# Designing a minibinder against a MarR-type helix-turn-helix protein

The binder covers a patch of the target made of two strands, the loops beside them and the start of the following helix. The strands offer hydrophobic side chains and a lysine, while the helix presents a cluster of glutamates. The target is an HTH marR-type domain-containing protein from Desulfobulbales, possibly just one domain of it, and the binder is a helical protein of 74 residues. No experiment stands behind what follows: the structures and the binding outcomes are all computed predictions.

Target sequence: MNSCEEESIGRQIYICGQAMRNYADQRLKNHDLTVEQLHILKQLSLANGQTQSQLCEGAGKSPANITRILDRLEKKGSVIRKNNPDDRRSTLVFLTEEGEALLTDVKVLFEGFHPEVVAGISLEKQKIAMSVLKKILQNVSLLSEK

Starting binder sequence: MEELYEELEREKKEVMKFLQGIESRFIDVYLFLILNNIDTSYLERQYKEFRAFARRVREQFNFLLEKIKELANQ

Predicted starting complex, target first:
């Protein structure tokens, strides 16, 4: 494999993204939490008492997948499910204080991660990198629309 | 020291589970008020205060657990 040709900016973005995702997944395992579970907790923190259907729509996931996620979160004490008083066939989902505390712990965890990831990189270079990444995203988005 | 840590962790879980039972009751009452078109503002304020109390209880347990861990490293 010719290493010089594989060091394109596109390949470097992919490699960095994979490394960061792998690290995030590893850190979340220490909290017995998945990225999917984290996403649902974040949705509830923005609007508590949503129906399971609303969570499905917000997450872009099937009803079966959402039910599995909620079963795990309820077992952990992160959410509470209640019958909807206006429609007893639907379920309302509430983020508990314990679920909110878990979100806070995860946020603190990743706050320490970011400074280490950019250690040795000046703020000026970070701003330039952001500009470059945003432009690349715009270009890719336009190509996908064709 | 390890035995104390494990005992305190178990006690933390038991206390927090009990407090969650109270949180569940706040939600039950809230839903009852909604169903009957009764103002929920007073209950919502009380619920927020209860959640703050529950968070403080968790923080106290965490403080003690961290203190024990620090002493074990000496």
């Amino acid at each position: 494999m010719n290493s010089c040709e594989e060091e394109s900016i596109g390949r470097q973005i992919y490699i960095c993204g994979q490394a960061m995702r792998n690290y995030a997944d590893q850190r979340l395992k220490n909290h017995d939490l998945t990225v999917e579970q984290l996403h649902i907790l974040k949705q509830l923190s923005l609007a508590n008492g949503q129906t399971q259907s609303q969570l499905c729509e917000g997450a872009g996931k099937s009803p079966a997948n959402i039910t599995r996620i909620l079963d795990r979160l309820e077992k952990k004490g992160s959410v509470i499910r209640k019958n909807n008083p206006d429609d007893r066939r639907s379920t309302l989902v509430f983020l508990t204080e314990e679920g909110e505390a878990l979100l806070t712990d995860v946020k603190v965890l990743f706050e320490g991660f970011h400074p280490e990831v950019v250690a040795g990189i000046s703020l000026e270079k970070q701003k330039i990198a952001m500009s470059v990444l945003k432009k690349i995203l715009q270009n890719v988005s336009l190509l996908s629309e064709k | 020291m390890e035995e104390l840590y494990e005992e305190l962790e178990r006690e933390k879980k038991e206390v927090m589970k009990f407090l969650q039972g109270i949180e569940s009751r706040f939600i039950d009452v809230y839903l009852f008020l909604i169903l009957n078109n009764i103002d929920t503002s007073y209950l919502e304020r009380q619920y927020k205060e209860f959640r703050a109390f529950a968070r403080r209880v968790r923080e106290q347990f965490n403080f003690l657990l961290e203190k024990i861990k620090e002493l074990a490293n000496q």

At the start, the binder's first helix runs across the strands. Its Q20 and E23 hydrogen-bond to the target backbone at G77 and E97, respectively, and its S24 and D28 engage the target's K82. Binder I27 and L31 cover the target's I80, K82, L92, F94 and P85 between them, and binder L35 also meets P85. From the second helix, R51, R55 and R58 face the target's E97 and its neighbours. Every replacement is in the binder, and each candidate is made from the best design so far and compared with it.

1. How should M16F+L35S+I38L rank against the starting design in binding the target? Above it, by prediction, so all three replacements are carried forward. On the first helix, M16 grazes the target's E97, whereas F16 grazes E98. Position 35 rests against the target's P85 as either leucine or serine, and loop position 38 has no lasting contact in either form. These small shifts do not explain the gain, and this candidate alone cannot assign it to any one replacement.

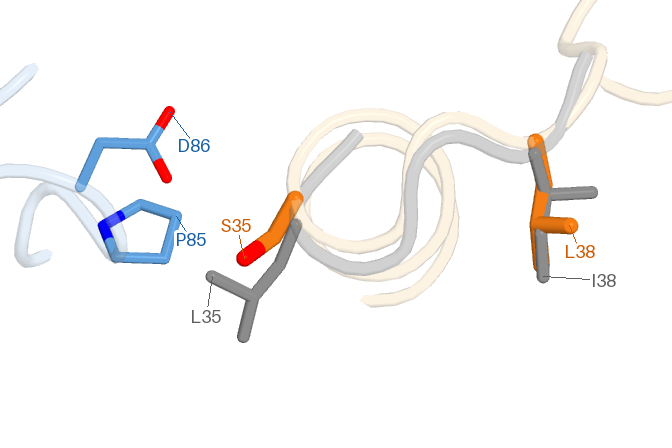
L35S and I38L are shown with the target's P85 and D86, with old side chains in gray, new ones in orange and target residues in blue. These views use one predicted model apiece and draw its polar contacts as dashes; the text goes by what most predictions agree on, which may be fewer bonds.

2. Is binding lost with E23R? Yes, predicted binding declines sharply. Binder E23 lies against the target's T96 and hydrogen-bonds to the backbone of E97. With arginine, the model cannot place the binder reliably, so there are no new contacts to read. A carboxylate can accept a hydrogen bond from a backbone NH and arginine cannot, which may be why a positive charge fails here despite the glutamates nearby.

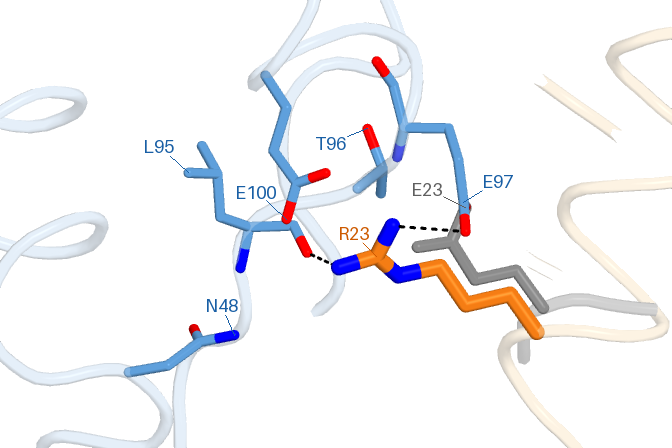
E23R is shown with the target's L95, T96, E97 and E100.

3. Might S24L be expected to bind more poorly? Yes, much poorer binding is expected. Serine on the first helix hydrogen-bonds to the target's K82. Leucine instead makes nonpolar contact with I80 and K82, and binder I27 loses its own contact with that lysine. The larger side chain probably both removes a polar partner for K82 and disturbs the fit around it.

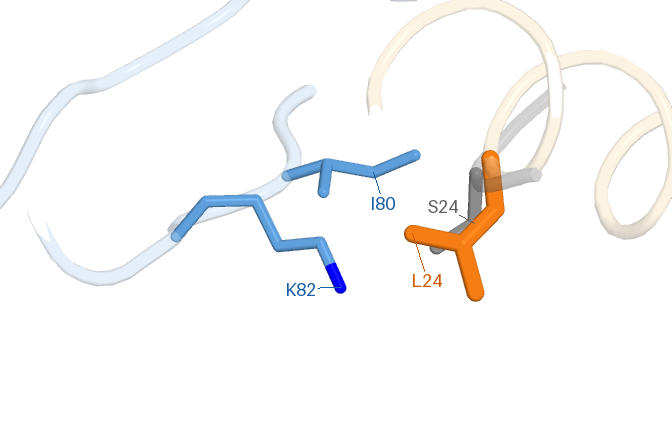
S24L is shown with the target's I80 and K82.

4. Where should R51T rank against the best design so far? Far below it in predicted binding. From the second helix, R51 hydrogen-bonds to the backbone of the target's L95, leans on E97 and forms a salt bridge with E100. Threonine keeps only the E97 contact. Binder Q20 picks up the target's I80, but that apparently cannot make up for a side chain that is uncharged and too short to reach the polar partners.

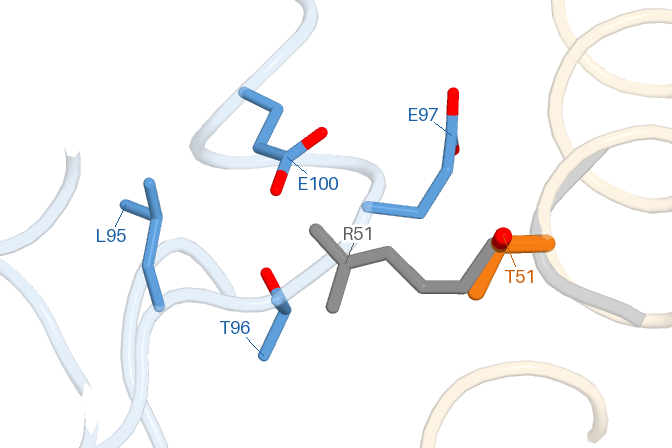
R51T is shown with the target's L95, T96, E97 and E100.

5. Does Q20F+E23I+R55T cost binding? Yes, the prediction is far worse. The original Q20 and E23 bond to the target backbone at G77 and E97, and R55 lies along E97. The candidate has no dependable modelled placement. Neither phenylalanine nor isoleucine can make those side-chain hydrogen bonds, which is a plausible cause, but the three effects cannot be separated.

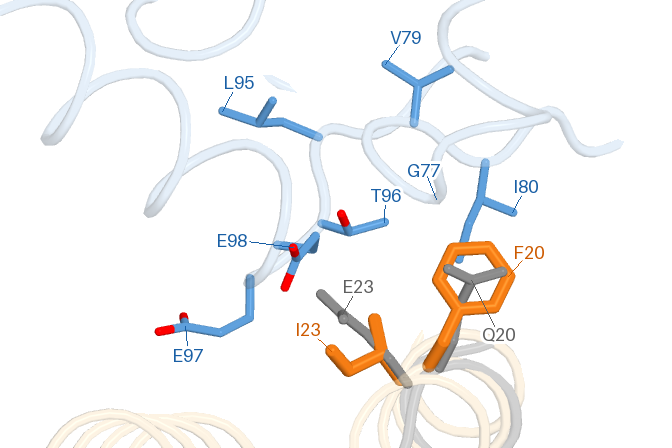
Q20F and E23I are shown with the target's G77, I80, T96 and E97.

6. Might S35L be expected to weaken binding? Yes, it should bind worse. This restores the starting leucine while retaining F16 and L38, so it suggests that serine contributes to the first candidate's gain. Both side chains touch the target's P85, and the contacts do not explain the preference. A small polar residue may simply suit this edge of the interface better.

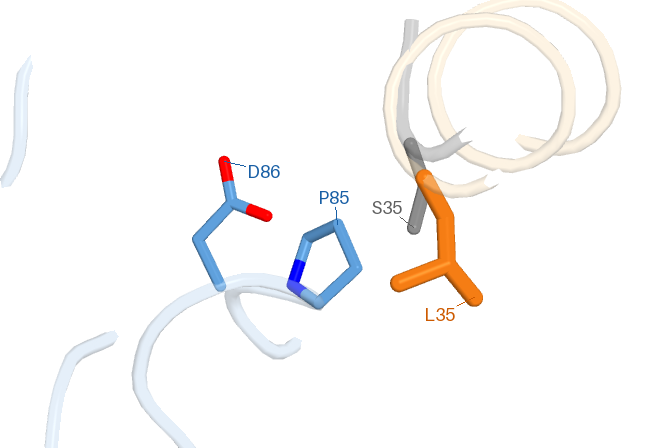
S35L is shown with the target's P85 and D86.

7. How should F16K+R55Y+R58Y be ranked? Far below the best design so far, according to the prediction. K16 gains a salt bridge with the target's E98, but Y55 only brushes E97, and Y58 gives up the salt bridges that R58 makes with E97 and E98. Binder R51 gains a bridge to E97 while losing its bond to the L95 backbone, and binder R25 comes near the like-charged target K82. Removing positive charge from the second helix is a likely cause, though no replacement is isolated.

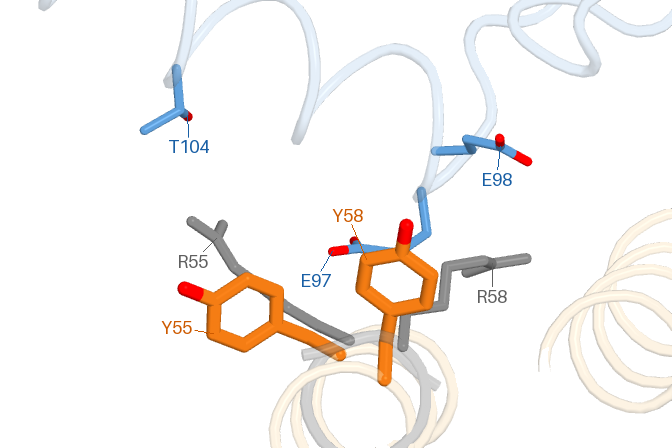
R58Y and R55Y are shown with the target's E97, E98 and T104.

8. Is binding lost with Q20M+E23L+R55K? Yes, computed binding falls steeply. M20 spreads over the target's G77, I80 and T96, and L23 touches I80 and T96, but the backbone hydrogen bonds from both positions disappear. K55 hardly reaches E97. Binder R51 also loses its contact with E97, while R58 gains the target's A101. Added hydrophobic contact seems a poor exchange for the polar bonds, although the blame may be shared.

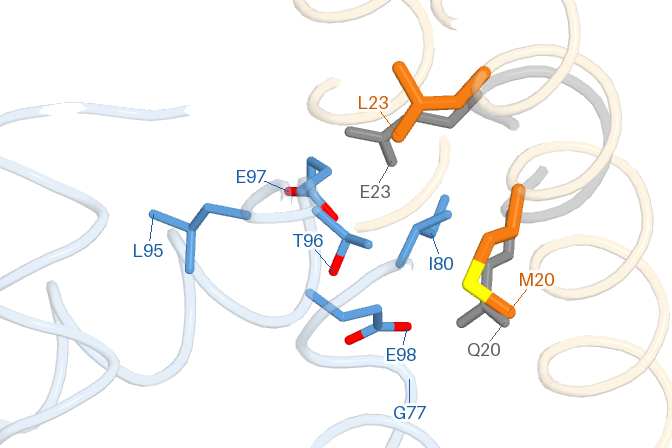
Q20M and E23L are shown with the target's G77, I80, T96 and E97.

9. Might I27M be expected to bind more poorly? Yes, poorer binding is expected. Isoleucine on the first helix nestles among the target's I80, K82 and F94, while methionine keeps only I80 and F94. Binder Q20 gains contact with I80, and R51 loses its bond to the target's L95 backbone. Both residues are hydrophobic, so the compact, branched shape of isoleucine is probably what suits this spot.

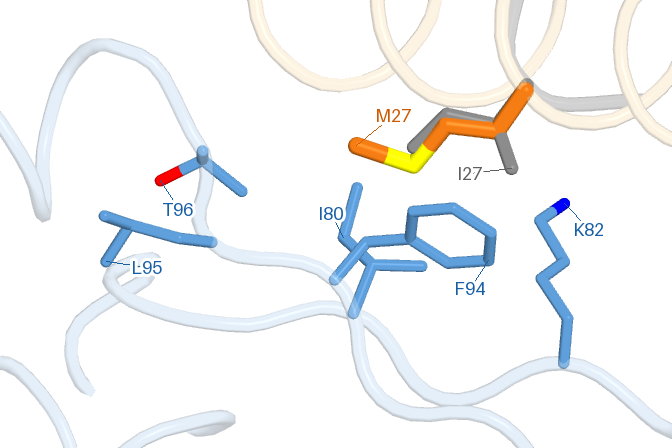
I27M is shown with the target's I80, K82 and F94.

10. Where should E23H+L31K+A54L stand against the best design so far? Its predicted binding is far weaker. The model finds no trustworthy arrangement for the complex. H23 removes the carboxylate that bonds to the target's E97 backbone. K31 puts a charge where leucine covers the target's K82, P85, L92 and F94, and L54 adds bulk where alanine just grazes E97. Any of these could be responsible.

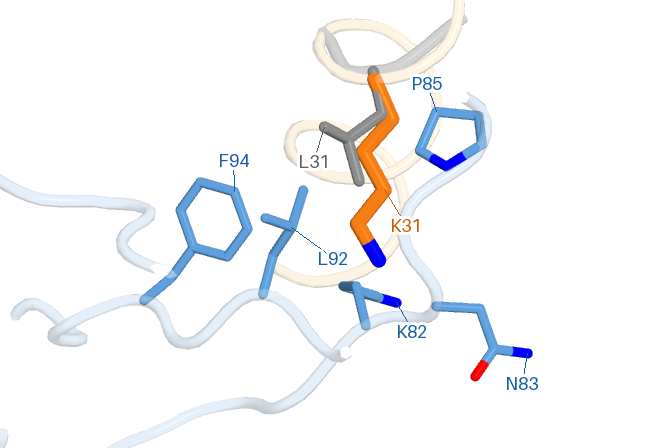
L31K is shown with the target's K82, P85, L92 and F94, with the candidate laid onto the earlier design's pose.

11. Is binding lost with E23D? Yes, predicted binding declines. Aspartate keeps both the contact with the target's T96 and the hydrogen bond to the E97 backbone. Elsewhere, however, binder L31 loses the target's L92 and binder R55 loses E97. A shorter side chain may have to shift the binder to make the same bond, which would mean that length matters here as well as charge.

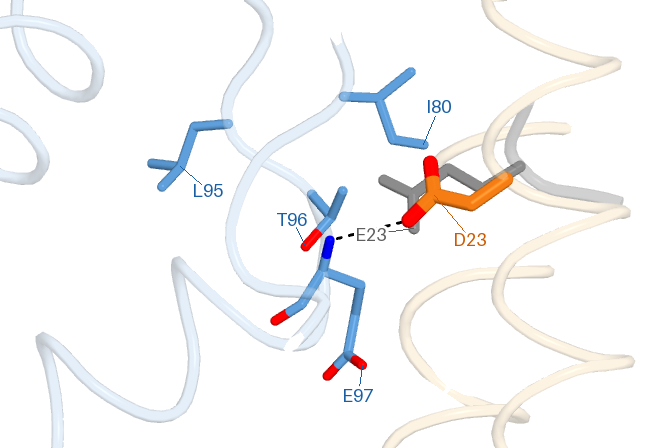
E23D is shown with the target's I80, L95, T96 and E97.

12. Might I27L+S35N+R58Q bind the target more poorly? Yes, it is expected to bind far worse. Like methionine, L27 keeps the target's I80 and F94 but misses K82. N35 no longer holds contact with P85. Neutral Q58 only skims E98 and A101, without the salt bridges of arginine. Contacts thin out at every changed position, so none can be singled out.

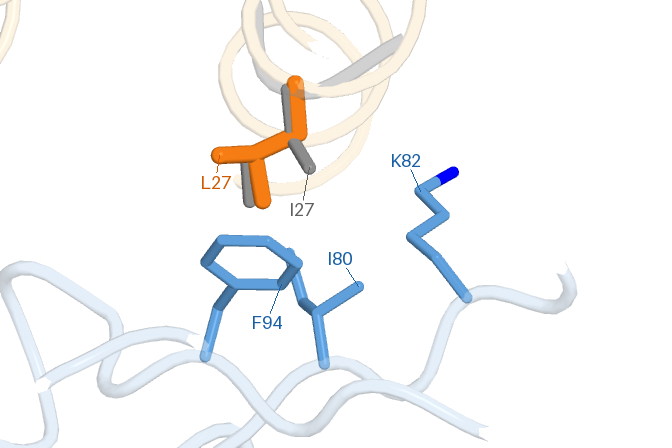
I27L is shown with the target's I80, K82 and F94.

13. How should E14K+Q20H+A54R rank? About level with the best design so far in predicted binding, and it is not carried forward. Position 14 has no lasting target contact either way. H20 trades the hydrogen bond to the target's G77 for contact with G77 and I80. R54 forms salt bridges with E97 and E98, but binder R58 loses its bridge to E98 while gaining contact with A101. Binder R25 also approaches the positive target K82. Gains and losses may cancel, with the arginines competing for the same glutamate.

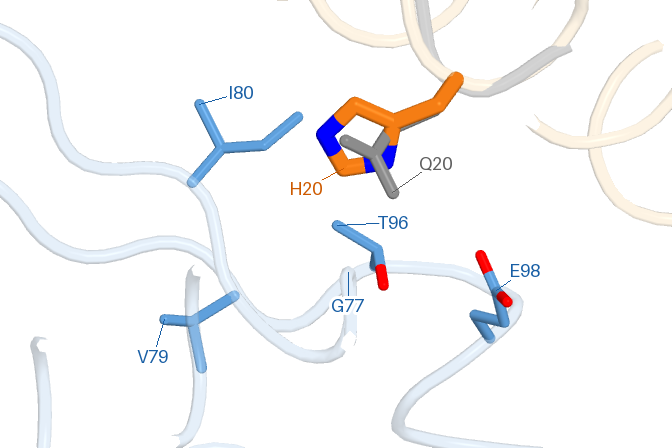
Q20H is shown with the target's G77, I80, T96 and E98.

14. Does R51Y cost binding? Yes, predicted binding drops heavily. With tyrosine, the binder's position on the target becomes uncertain. The ring is large but uncharged, so it cannot reproduce arginine's salt bridge to the target's E100, and it may be too rigid to reach the L95 backbone. Taken with R51T, this suggests that size alone does not satisfy the position.

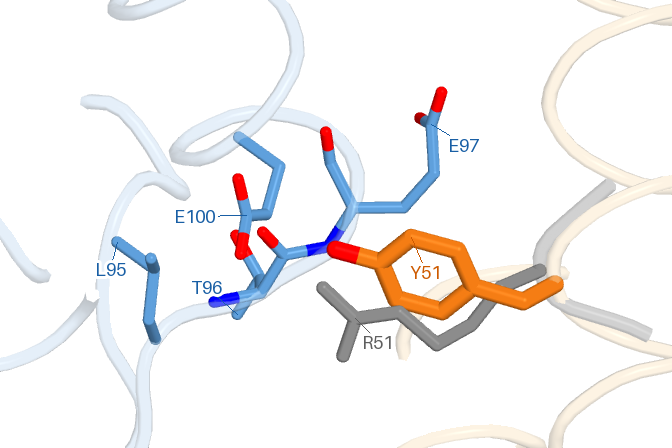
R51Y is shown with the target's L95, T96, E97 and E100.

15. Might Q20R be expected to bind more poorly? No, it should bind better, and it becomes the best design so far. Arginine gives up glutamine's hydrogen bond to the target's G77 backbone, but stretches along G77, I80, T96 and E98 and forms a salt bridge with E98. Its long chain and charged tip appear to suit this mixed surface, even though binder R25 now sits near the like-charged target K82. The dispensable G77 bond also makes the loss of E23 the stronger suspect in candidates 5 and 8.

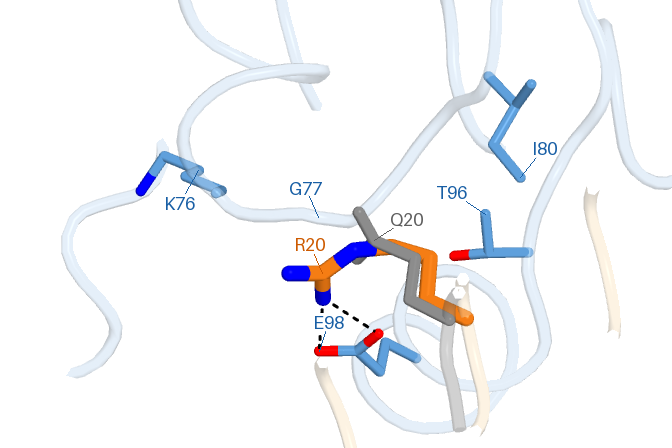
Q20R is shown with the target's G77, I80, T96 and E98.

16. How should L31V+R51K+A54G rank against the best design so far? Roughly level in predicted binding, so these replacements are not kept. V31 retains the target's P85 and F94 but loses K82 and L92. K51 preserves the bond to the L95 backbone and the salt bridge with E100. It loses arginine's bond to the T96 backbone but lies against T96, E97 and E100. G54 has less contact with E97 than alanine does, and binder R58 no longer rests on E98. Lysine plausibly succeeds where threonine and tyrosine do not because it is long and positive.

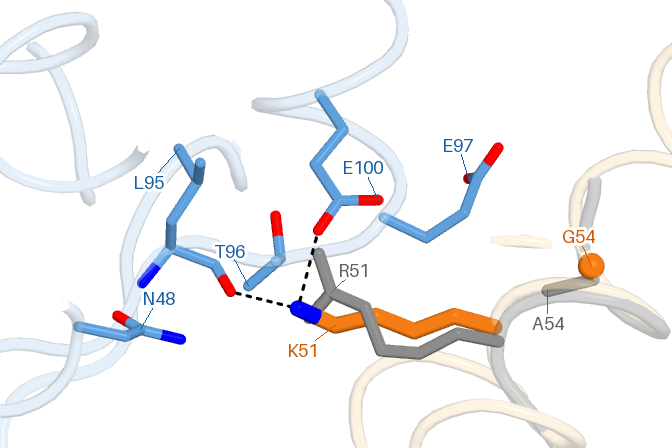
R51K and A54G are shown with the target's L95, T96, E97 and E100.

The best design overall is candidate 15, which carries M16F+Q20R+L35S+I38L. It is predicted to bind far better than the starting design, and its interface is modelled with confidence.

Final binder sequence: MEELYEELEREKKEVFKFLRGIESRFIDVYLFLISNNLDTSYLERQYKEFRAFARRVREQFNFLLEKIKELANQ

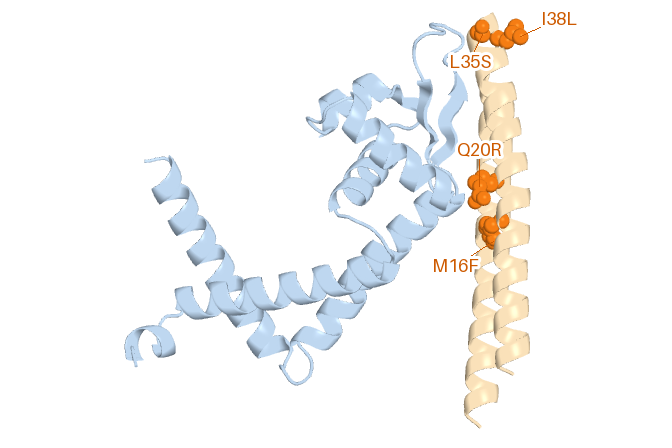
The whole final complex is shown with the target in pale blue, the binder in pale orange and the side chains that differ from the start as orange spheres.

The predictions favor a binder that covers the target's strands with well-fitted hydrophobic side chains and meets its acidic helix with long positive ones. On the binder's first helix, they favor isoleucine at 27 against the target's I80, K82 and F94, and a hydrophobic residue at 31 over P85 and F94, where valine is tolerated in combination with other changes. Binder position 23 does best with glutamate, bonded to the E97 backbone. Small polar serines suit position 24, which joins D28 in engaging the target's K82, and position 35 beside P85.

For the target's glutamates, the predictions favor arginine at binder position 20, reaching E98, and arginine or perhaps lysine at 51, reaching E100 and the backbone around L95. Arginine at 58 also appears useful, though it is only ever replaced alongside other residues. They disfavor shortening or replacing the binder's E23, putting leucine at 24 or 35, reshaping I27, and removing the charge at 51. Extra hydrophobic contact is not predicted to repay the loss of the hydrogen bonds at binder positions 23 and 24.